The target is a response regulator transcription factor from Actinomycetes, possibly a single domain of it.

Target sequence: MTERLMDLVSTGRATASPDPRLDRLSEREVEVLTRVGLGETNDEIASALHLSPATARTYVSRILAKLSARDRPELVVIAHRSGLVR

Starting nanobody, numbered sequentially along the chain: QVQLVESGGGSVQAGGSLRLSCAASGSTYEIIVMGWFRQAPGKEREGVAALLVPLGRTYYANSVKGRFTVSLDNAKNTVYLQMNSLKPEDTALYYCAAALLYSGGPFSPSKYDYWGQGTQVTVSA

Folding the sequences together gives this model.
């Protein structure tokens, strides 16, 4: 048996625990955070999720507030530590 | 590559229970979402339950809330669908699916990258 789903998440996140603040995110906000973690711009996120760029920016601002993150680089770190992005 | 193999389907009387299993193998560390879908004859495939693995979030279609439970046995790389209080309306071919990215919500079939073969569930009145 190679790797377990939860075991890889724990191993890949052995130094990173699930961030409980992520429970406050809506489904769309989780999708947006995932794409921020992939390095996508607001225009790319908007295209991928069928949003306007203004709407994508609004989602990023909401995520920053909900996670008490100061900036986009911190969101990238959060996305990776949570396992939303590999 | 990820392979998914469902089991546990069968026939049961209304009110009964079944537990479906979905054993994942291959590059299972890449899986972000595990989903259960079903398709009755003449109907579109619909999402039933899903697990967003990194966050431990579970999702249920309104028609199954309170009756079905999705869970993960990490030691076995196996996702389960416990189906209680089964109704004839639950009769369908049930599929396990895996997605490598959380996009389009938990019940968008086009966003799932790997699919099992399906297991038949038949609920008689």
């Amino acid at each position: 048996m190679t790797e377990r789903l939860m075991d890889l998440v724990s191993t890949g996140r052995a130094t990173a625990s699930p961030d409980p603040r992520l429970d406050r995110l809506s489904e769309r906000e989780v999708e947006v955070l995932t794409r921020v973690g992939l390095g996508e711009t607001n225009d790319e996120i908007a295209s991928a999720l069928h949003l306007s760029p203004a709407t994508a920016r609004t989602y990023v601002s909401r995520i920053l507030a909900k996670l008490s993150a100061r900036d986009r680089p911190e969101l990238v770190v959060i996305a990776h530590r949570s396992g939303l992005v590999r | 590559q990820v392979q998914l193999v469902e089991s546990g389907g069968g026939s049961v009387q209304a009110g009964g229970s079944l537990r479906l299993s979905c054993a994942a193998s291959g590059s299972t560390y890449e899986i972000i979402v595990m989903g259960w879908f079903r398709q009755a004859p003449g109907k579109e495939r619909e999402g039933v339950a899903a697990l967003l693995v990194p966050l431990g979030r579970t999702y249920y279609a309104n028609s199954v809330k309170g009756r079905f439970t999705v869970s993960l046995d990490n030691a076995k790389n196996t996702v389960y669908l416990q189906m209680n209080s089964l109704k004839p309306e639950d009769t369908a071919l049930y599929y396990c699916a895996a997605a490598l990215l959380y996009s389009g919500g938990p019940f968008s079939p086009s966003k799932y990258d790997y699919w099992g073969q399906g297991t038949q569930v038949t609920v008689s009145a």

All structures and binding effects described here are predicted by computation, not measured.

The first mutant pairs Tyr29Met with Ile32Asp in the binder's CDR1, and the result is a large predicted loss. In the starting design, Tyr29 grazes the target's Arg86, while Ile32 lies lightly against its Gly83 and Leu84. The mutant has no reliable pose. A charged aspartate may be unwelcome beside a leucine, but the two mutations cannot be judged separately, and the starting design remains the current lead.

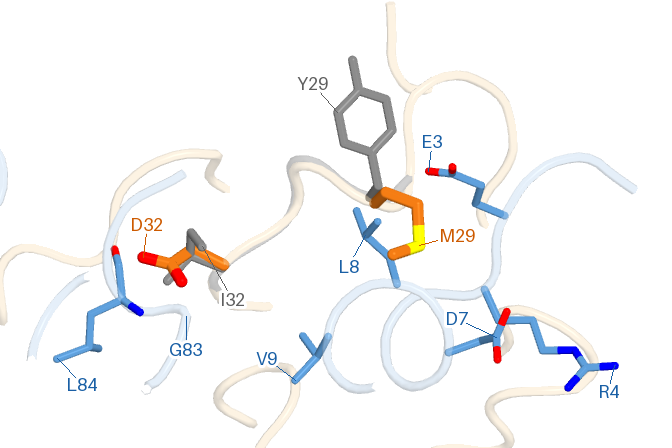
Tyr29Met and Ile32Asp laid onto the starting pose near target Asp7, Gly83 and Leu84, with old side chains gray, new ones orange and target residues blue. Here and below, any dashes link polar atoms that lie close in one sampled model; the text counts only contacts that most of the models share.

With Ser103Pro in CDR3, predicted binding is weaker. The serine hydrogen-bonds to the target's Arg35, whereas the proline mutant cannot be placed with confidence. Proline removes both a hydroxyl and a backbone NH, and its ring may restrict a loop that has to fit against a target helix.

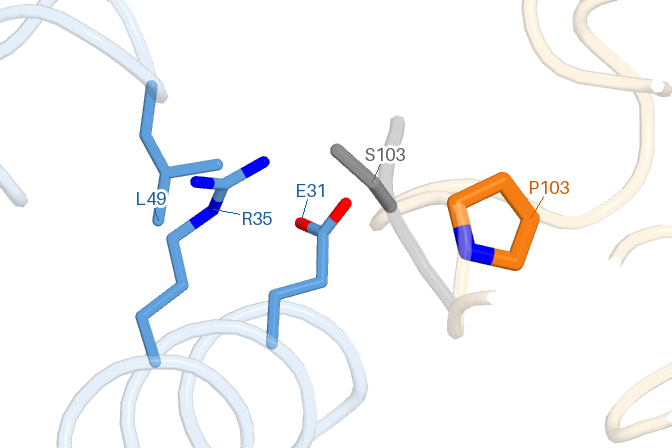
Ser103Pro laid onto the starting pose, with target Glu31 and Arg35.

Pro54Glu, in CDR2, is predicted to diminish binding sharply. Pro54 rests on the target's Gly83, and with glutamate no dependable complex emerges. A compact, rigid, nonpolar residue probably suits this close approach to the target backbone better than a flexible charged one.

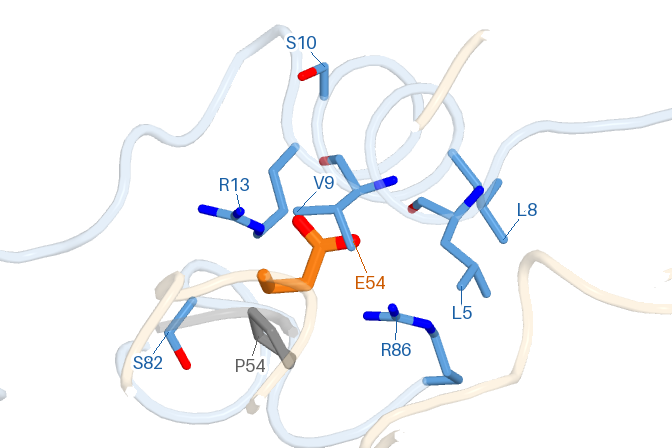
Pro54Glu laid onto the starting pose, with target Leu5, Arg13, Ser82 and Arg86.

The CDR3 mutation Pro106Ser brings a predicted gain and is carried forward as the current lead. Neither proline nor serine makes a steady contact with the target. The pose shifts, and the binder actually gives up the packing of Leu101 on target Thr34 and the hydrogen bond from Ser103 to target Arg35, so that bond is evidently dispensable. The contacts do not explain the improvement, although a less constrained loop is one possibility.

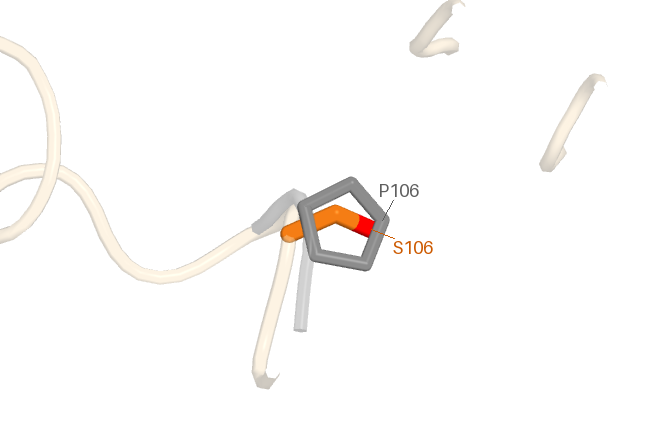
Pro106Ser, with no target residue close enough to be drawn.

The Pro54Met mutant is expected to be a much weaker binder. In the current lead, Pro54 packs against the target's Gly83 and Leu84; methionine leaves the pose uncertain. Since a nonpolar replacement fails as glutamate does, charge alone is an unlikely explanation. Proline's small size or its hold on the CDR2 backbone seems to matter.

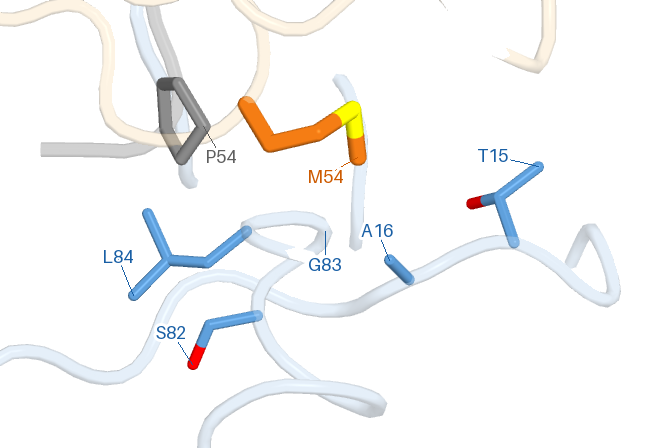
Pro54Met, with target Ser82, Gly83 and Leu84.

Combining Tyr29Glu and Glu30Ser in CDR1 leaves predicted binding essentially unchanged. Neither original residue touches the target steadily in the current lead. Glu29 forms a backbone hydrogen bond to the target's Arg86, and Ser30 just reaches the same residue. Arg86 ends the target chain and may be too mobile for such contacts to count for much. The pair is not kept.

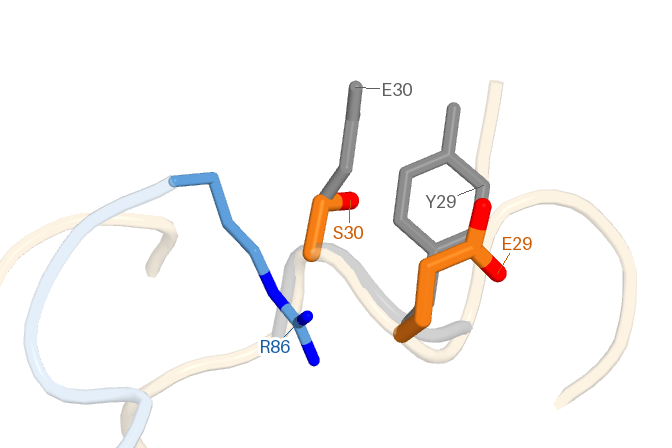
Tyr29Glu and Glu30Ser beside target Arg86, with the earlier binder laid onto the new pose.

A large predicted loss follows Tyr102Arg in CDR3. The tyrosine hydrogen-bonds to the target's Glu27 and lies across Val30 and Glu31 on the same helix. Arginine might seem a natural partner for two glutamates, yet it yields no credible pose. The site appears to value a broad ring against the helix above a complementary charge.

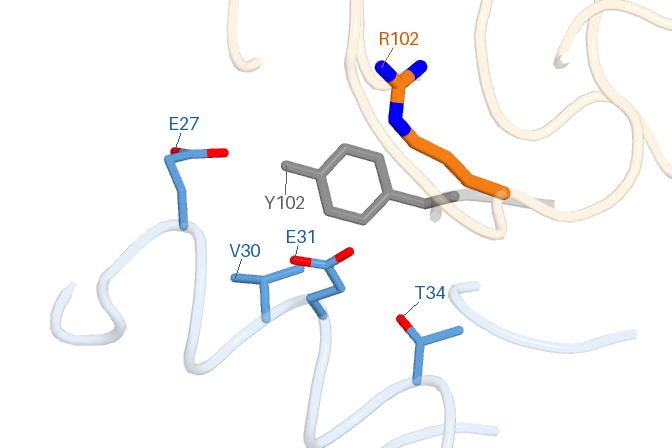
Tyr102Arg laid onto the lead's pose, with target Glu27, Val30, Glu31 and Thr34.

Tyr102Asn is also far inferior by the score, and its placement on the target is unresolved. Asparagine can form hydrogen bonds, but it is probably too short and polar to cover the target's Val30 and the hydrocarbon portion of Glu31 as tyrosine does.

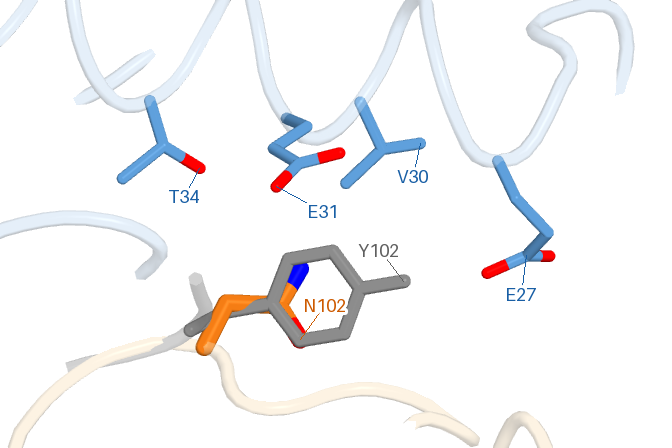
Tyr102Asn laid onto the lead's pose, with target Glu27, Val30, Glu31 and Thr34.

Tyr29Val makes no appreciable difference to predicted binding and is set aside. Where tyrosine has no steady contact, valine makes a backbone hydrogen bond to the target's Arg86, just as glutamate does. Such different side chains behaving alike suggests that this position asks little of its side chain.

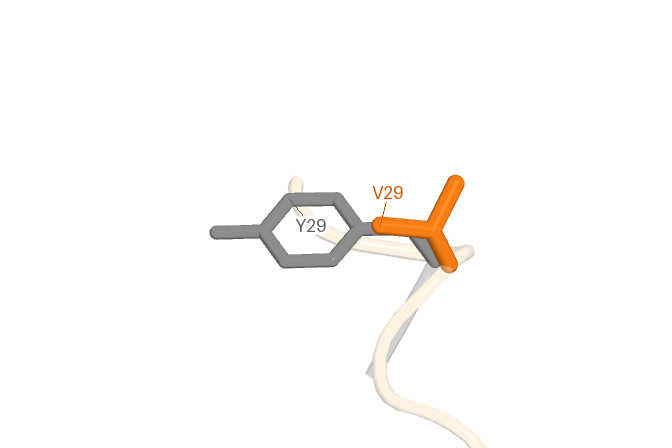
Tyr29Val, with the earlier binder laid onto the new pose and no target residue close enough to be drawn.

When Leu101Gly and Gly104Ala are made together in CDR3, predicted binding is much weaker. In the current lead, Leu101 brushes the target's Thr34 and Leu38, and the backbone of Gly104 hydrogen-bonds to its Glu31. The mutant settles into no clear pose. Removing the leucine could cost nonpolar cover and loosen the loop, while the added methyl could disturb the backbone bond; either or both may be responsible.

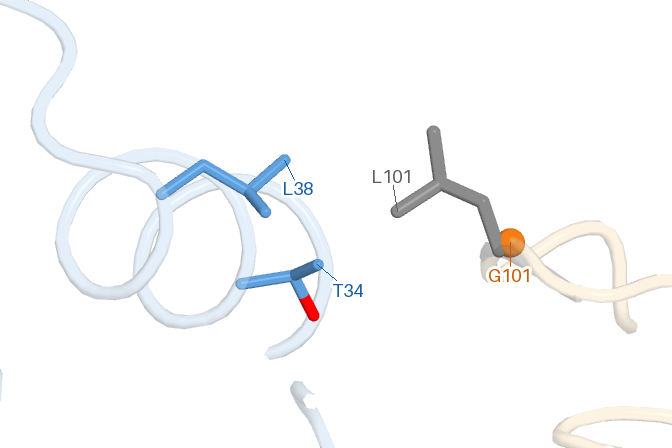
Leu101Gly laid onto the lead's pose, with target Thr34 and Leu38.

The mutant carrying Leu100Pro and Tyr102His is expected to be a weaker binder. Position 100 makes no steady target contact before or after. His102 packs on the target's Glu27 and Glu31 but lacks tyrosine's contact with Val30 and its hydrogen bond to Glu27. The pose shifts, and Glu27 also loses its salt bridge with binder Arg57 and its hydrogen bond with binder Tyr59. The smaller, more polar ring may fit less well, though the proline could equally have distorted CDR3.

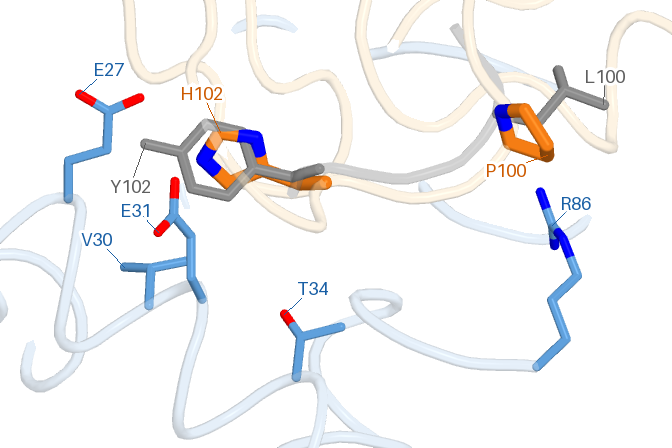
Leu100Pro and Tyr102His, with target Glu27, Val30, Glu31, Thr34 and Arg86.

Leu52Ile, in CDR2, produces a large predicted loss. Leu52 makes only glancing contact with the target's Val30 and Leu84, yet its isomer leaves the complex poorly defined. Such light contacts hardly account for so large an effect. Branching closer to the backbone may disturb the way CDR2 presents its other residues.

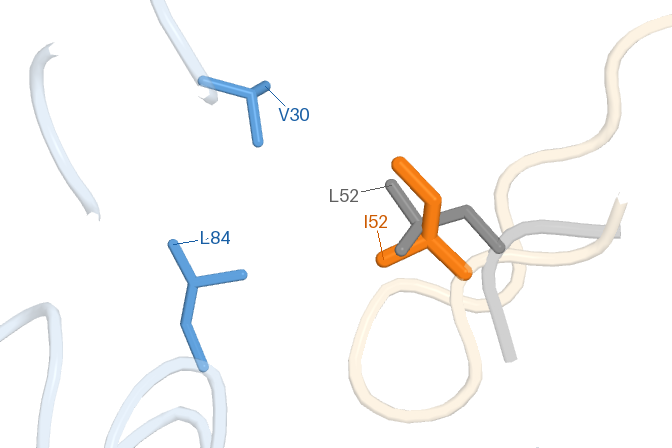
Leu52Ile, with target Val30 and Leu84.

Together, Ile31Trp in CDR1 and Leu55Ile in CDR2 are predicted to diminish binding greatly. Ile31 has no steady target contact, whereas Leu55 nestles among the target's Pro18, Leu22, Val30 and Leu84. No trustworthy pose is found for the mutant. A change of shape within that hydrophobic cluster is the more obvious suspect, but this pair alone cannot establish it.

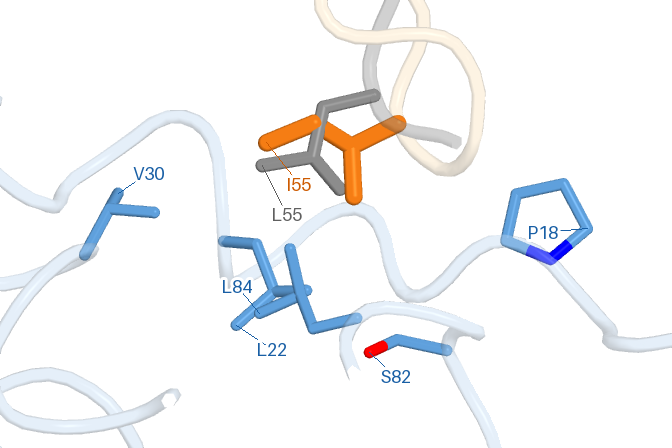
Leu55Ile, with target Pro18, Leu22, Val30 and Leu84.

Introducing Tyr102Asp and Ser103Asp gives far weaker predicted binding. Tyr102 normally engages the target's Glu27, Val30 and Glu31, and Ser103 lightly touches Glu31; the double mutant has no convincing pose. It removes the ring and brings two negative charges toward an acidic patch, so lost packing and repulsion may both contribute.

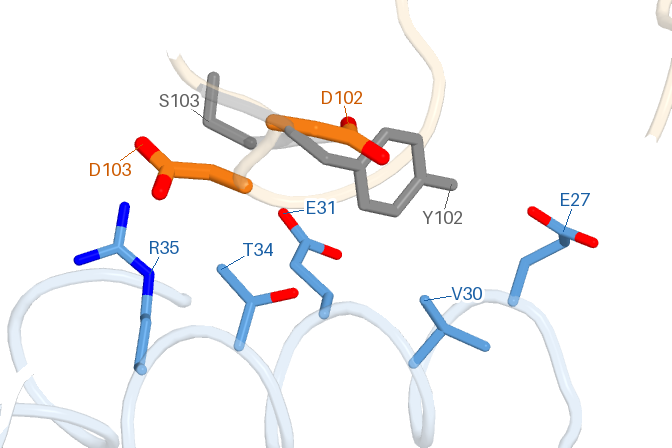
Tyr102Asp and Ser103Asp laid onto the lead's pose, with target Glu27, Val30, Glu31 and Arg35.

On its own, Ile31Trp is about level with the current lead by the score and is not adopted. Tryptophan just reaches the target's Arg86, where isoleucine makes no steady contact. Its neutrality points to Leu55Ile as the likely cause of the earlier pair's loss, implying that the hydrophobic cluster is selective for leucine's shape.

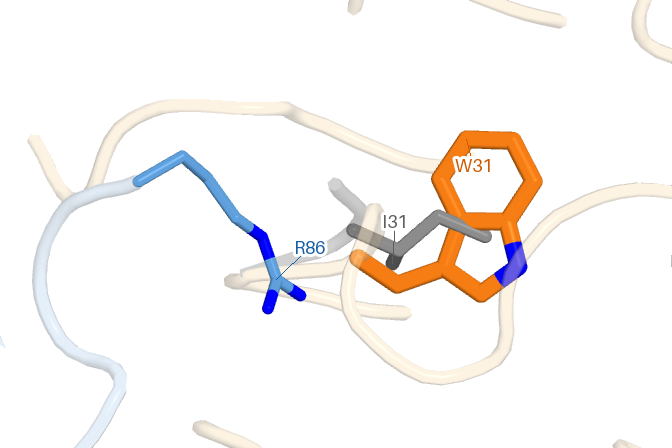
Ile31Trp beside target Arg86, with the earlier binder laid onto the new pose.

The pair Tyr102Phe and Gly104Ser is predicted to boost binding, and this mutant becomes the current lead. Phe102 gives up the hydrogen bond to the target's Glu27 but packs on Glu27, Val30 and Glu31. Ser104 keeps the backbone hydrogen bond to Glu31 and adds a second hydrogen bond and packing against it. The pose shifts, and binder Ile32 now packs on target Arg86. The credit cannot be divided between the mutations, but the tyrosine hydroxyl is dispensable in this setting, consistent with the ring being what position 102 needs.

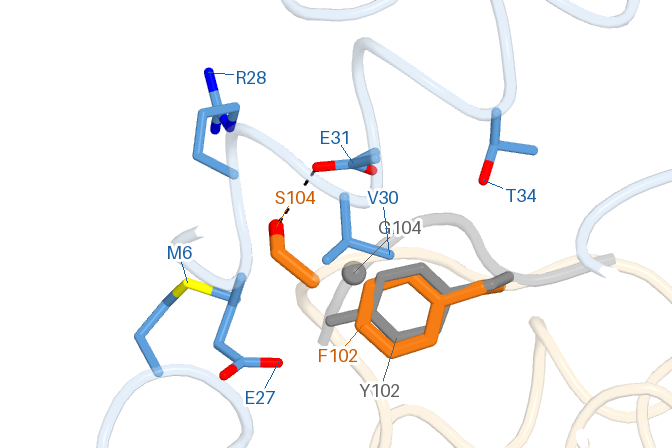
Tyr102Phe and Gly104Ser with target Glu27, Val30, Glu31 and Thr34, the earlier binder laid onto the new pose.

Predicted binding is stronger with Gly105Arg, which joins the current lead. Gly105 grazes the target's Met6, while the arginine has no steady target contact at all. Elsewhere in CDR3, Leu101 gains packing on target Leu38, and Ser103 a hydrogen bond to target Glu31. The benefit therefore looks indirect, perhaps because replacing a flexible glycine steadies the loop.

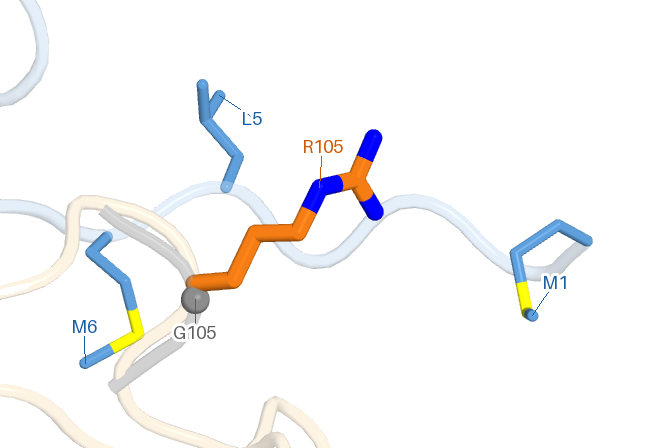
Gly105Arg, with target Met1, Leu5 and Met6.

Tyr29Asp brings neither a predicted gain nor a predicted loss, and the current lead stands. Both residues form a backbone hydrogen bond to the target's Arg86, and the new charge makes no salt bridge. Binder Thr58 gains a hydrogen bond to the backbone of target Arg13, while Leu101 loses its packing on target Leu38. Position 29 again appears tolerant.

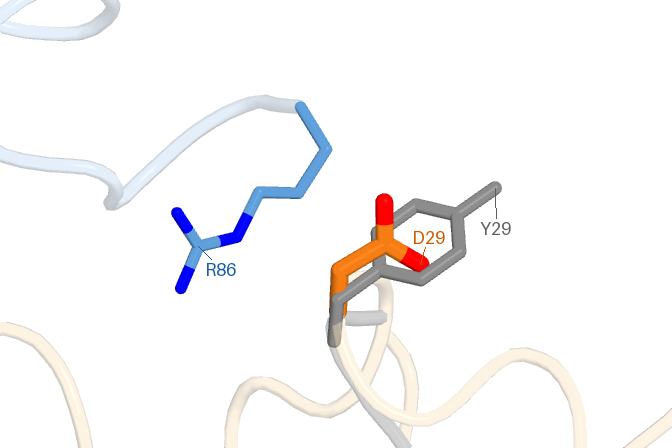
Tyr29Asp, with target Arg86.

The best design overall carries Tyr102Phe, Gly104Ser, Gly105Arg and Pro106Ser. It is expected to be a much stronger binder than the starting nanobody, and its interface is modelled with confidence.

Final sequence: QVQLVESGGGSVQAGGSLRLSCAASGSTYEIIVMGWFRQAPGKEREGVAALLVPLGRTYYANSVKGRFTVSLDNAKNTVYLQMNSLKPEDTALYYCAAALLFSSRSFSPSKYDYWGQGTQVTVSA

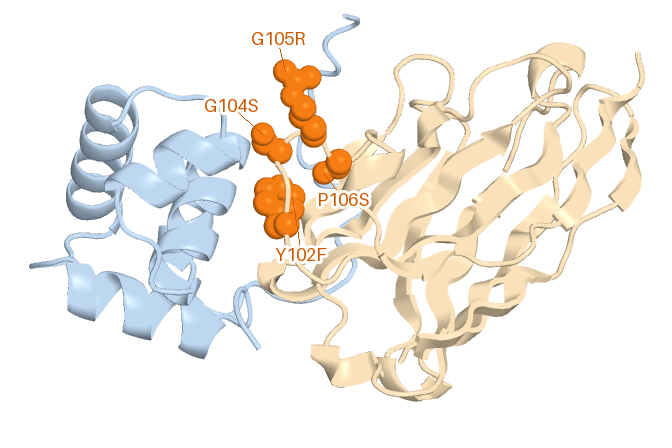
The whole final complex, with the target pale blue, the binder pale orange and the side chains that differ from the start as orange spheres.

The predictions favor a binder that covers the target's hydrophobic patch with CDR2 and its acidic helix face with CDR3. In CDR2, they favor proline at 54 against target Gly83 and Leu84, leucine at 52, and leucine at 55 among target Pro18, Leu22, Val30 and Leu84. Binder Arg57 and Tyr59, never varied here, hold target Glu27 through a salt bridge and a hydrogen bond, and Arg57 also bonds to the backbone of target Leu22 and Leu25.

In CDR3, the favored arrangement has Leu101 on target Thr34 and Leu38, a six-membered aromatic ring at 102 across Glu27, Val30 and Glu31, and small hydroxyl side chains at 103 and 104 bonding to Glu31. Arginine at 105 and serine at 106 seem to help without steady contacts of their own. CDR1 tolerates substitutions at 29 to 31 with no predicted benefit, while Ile32 is safest left nonpolar. The predictions argue against long side chains at 54, isoleucine in place of the CDR2 leucines, nonaromatic polar residues at 102, proline at 103 or 106, and paired negative charges facing the target's glutamates.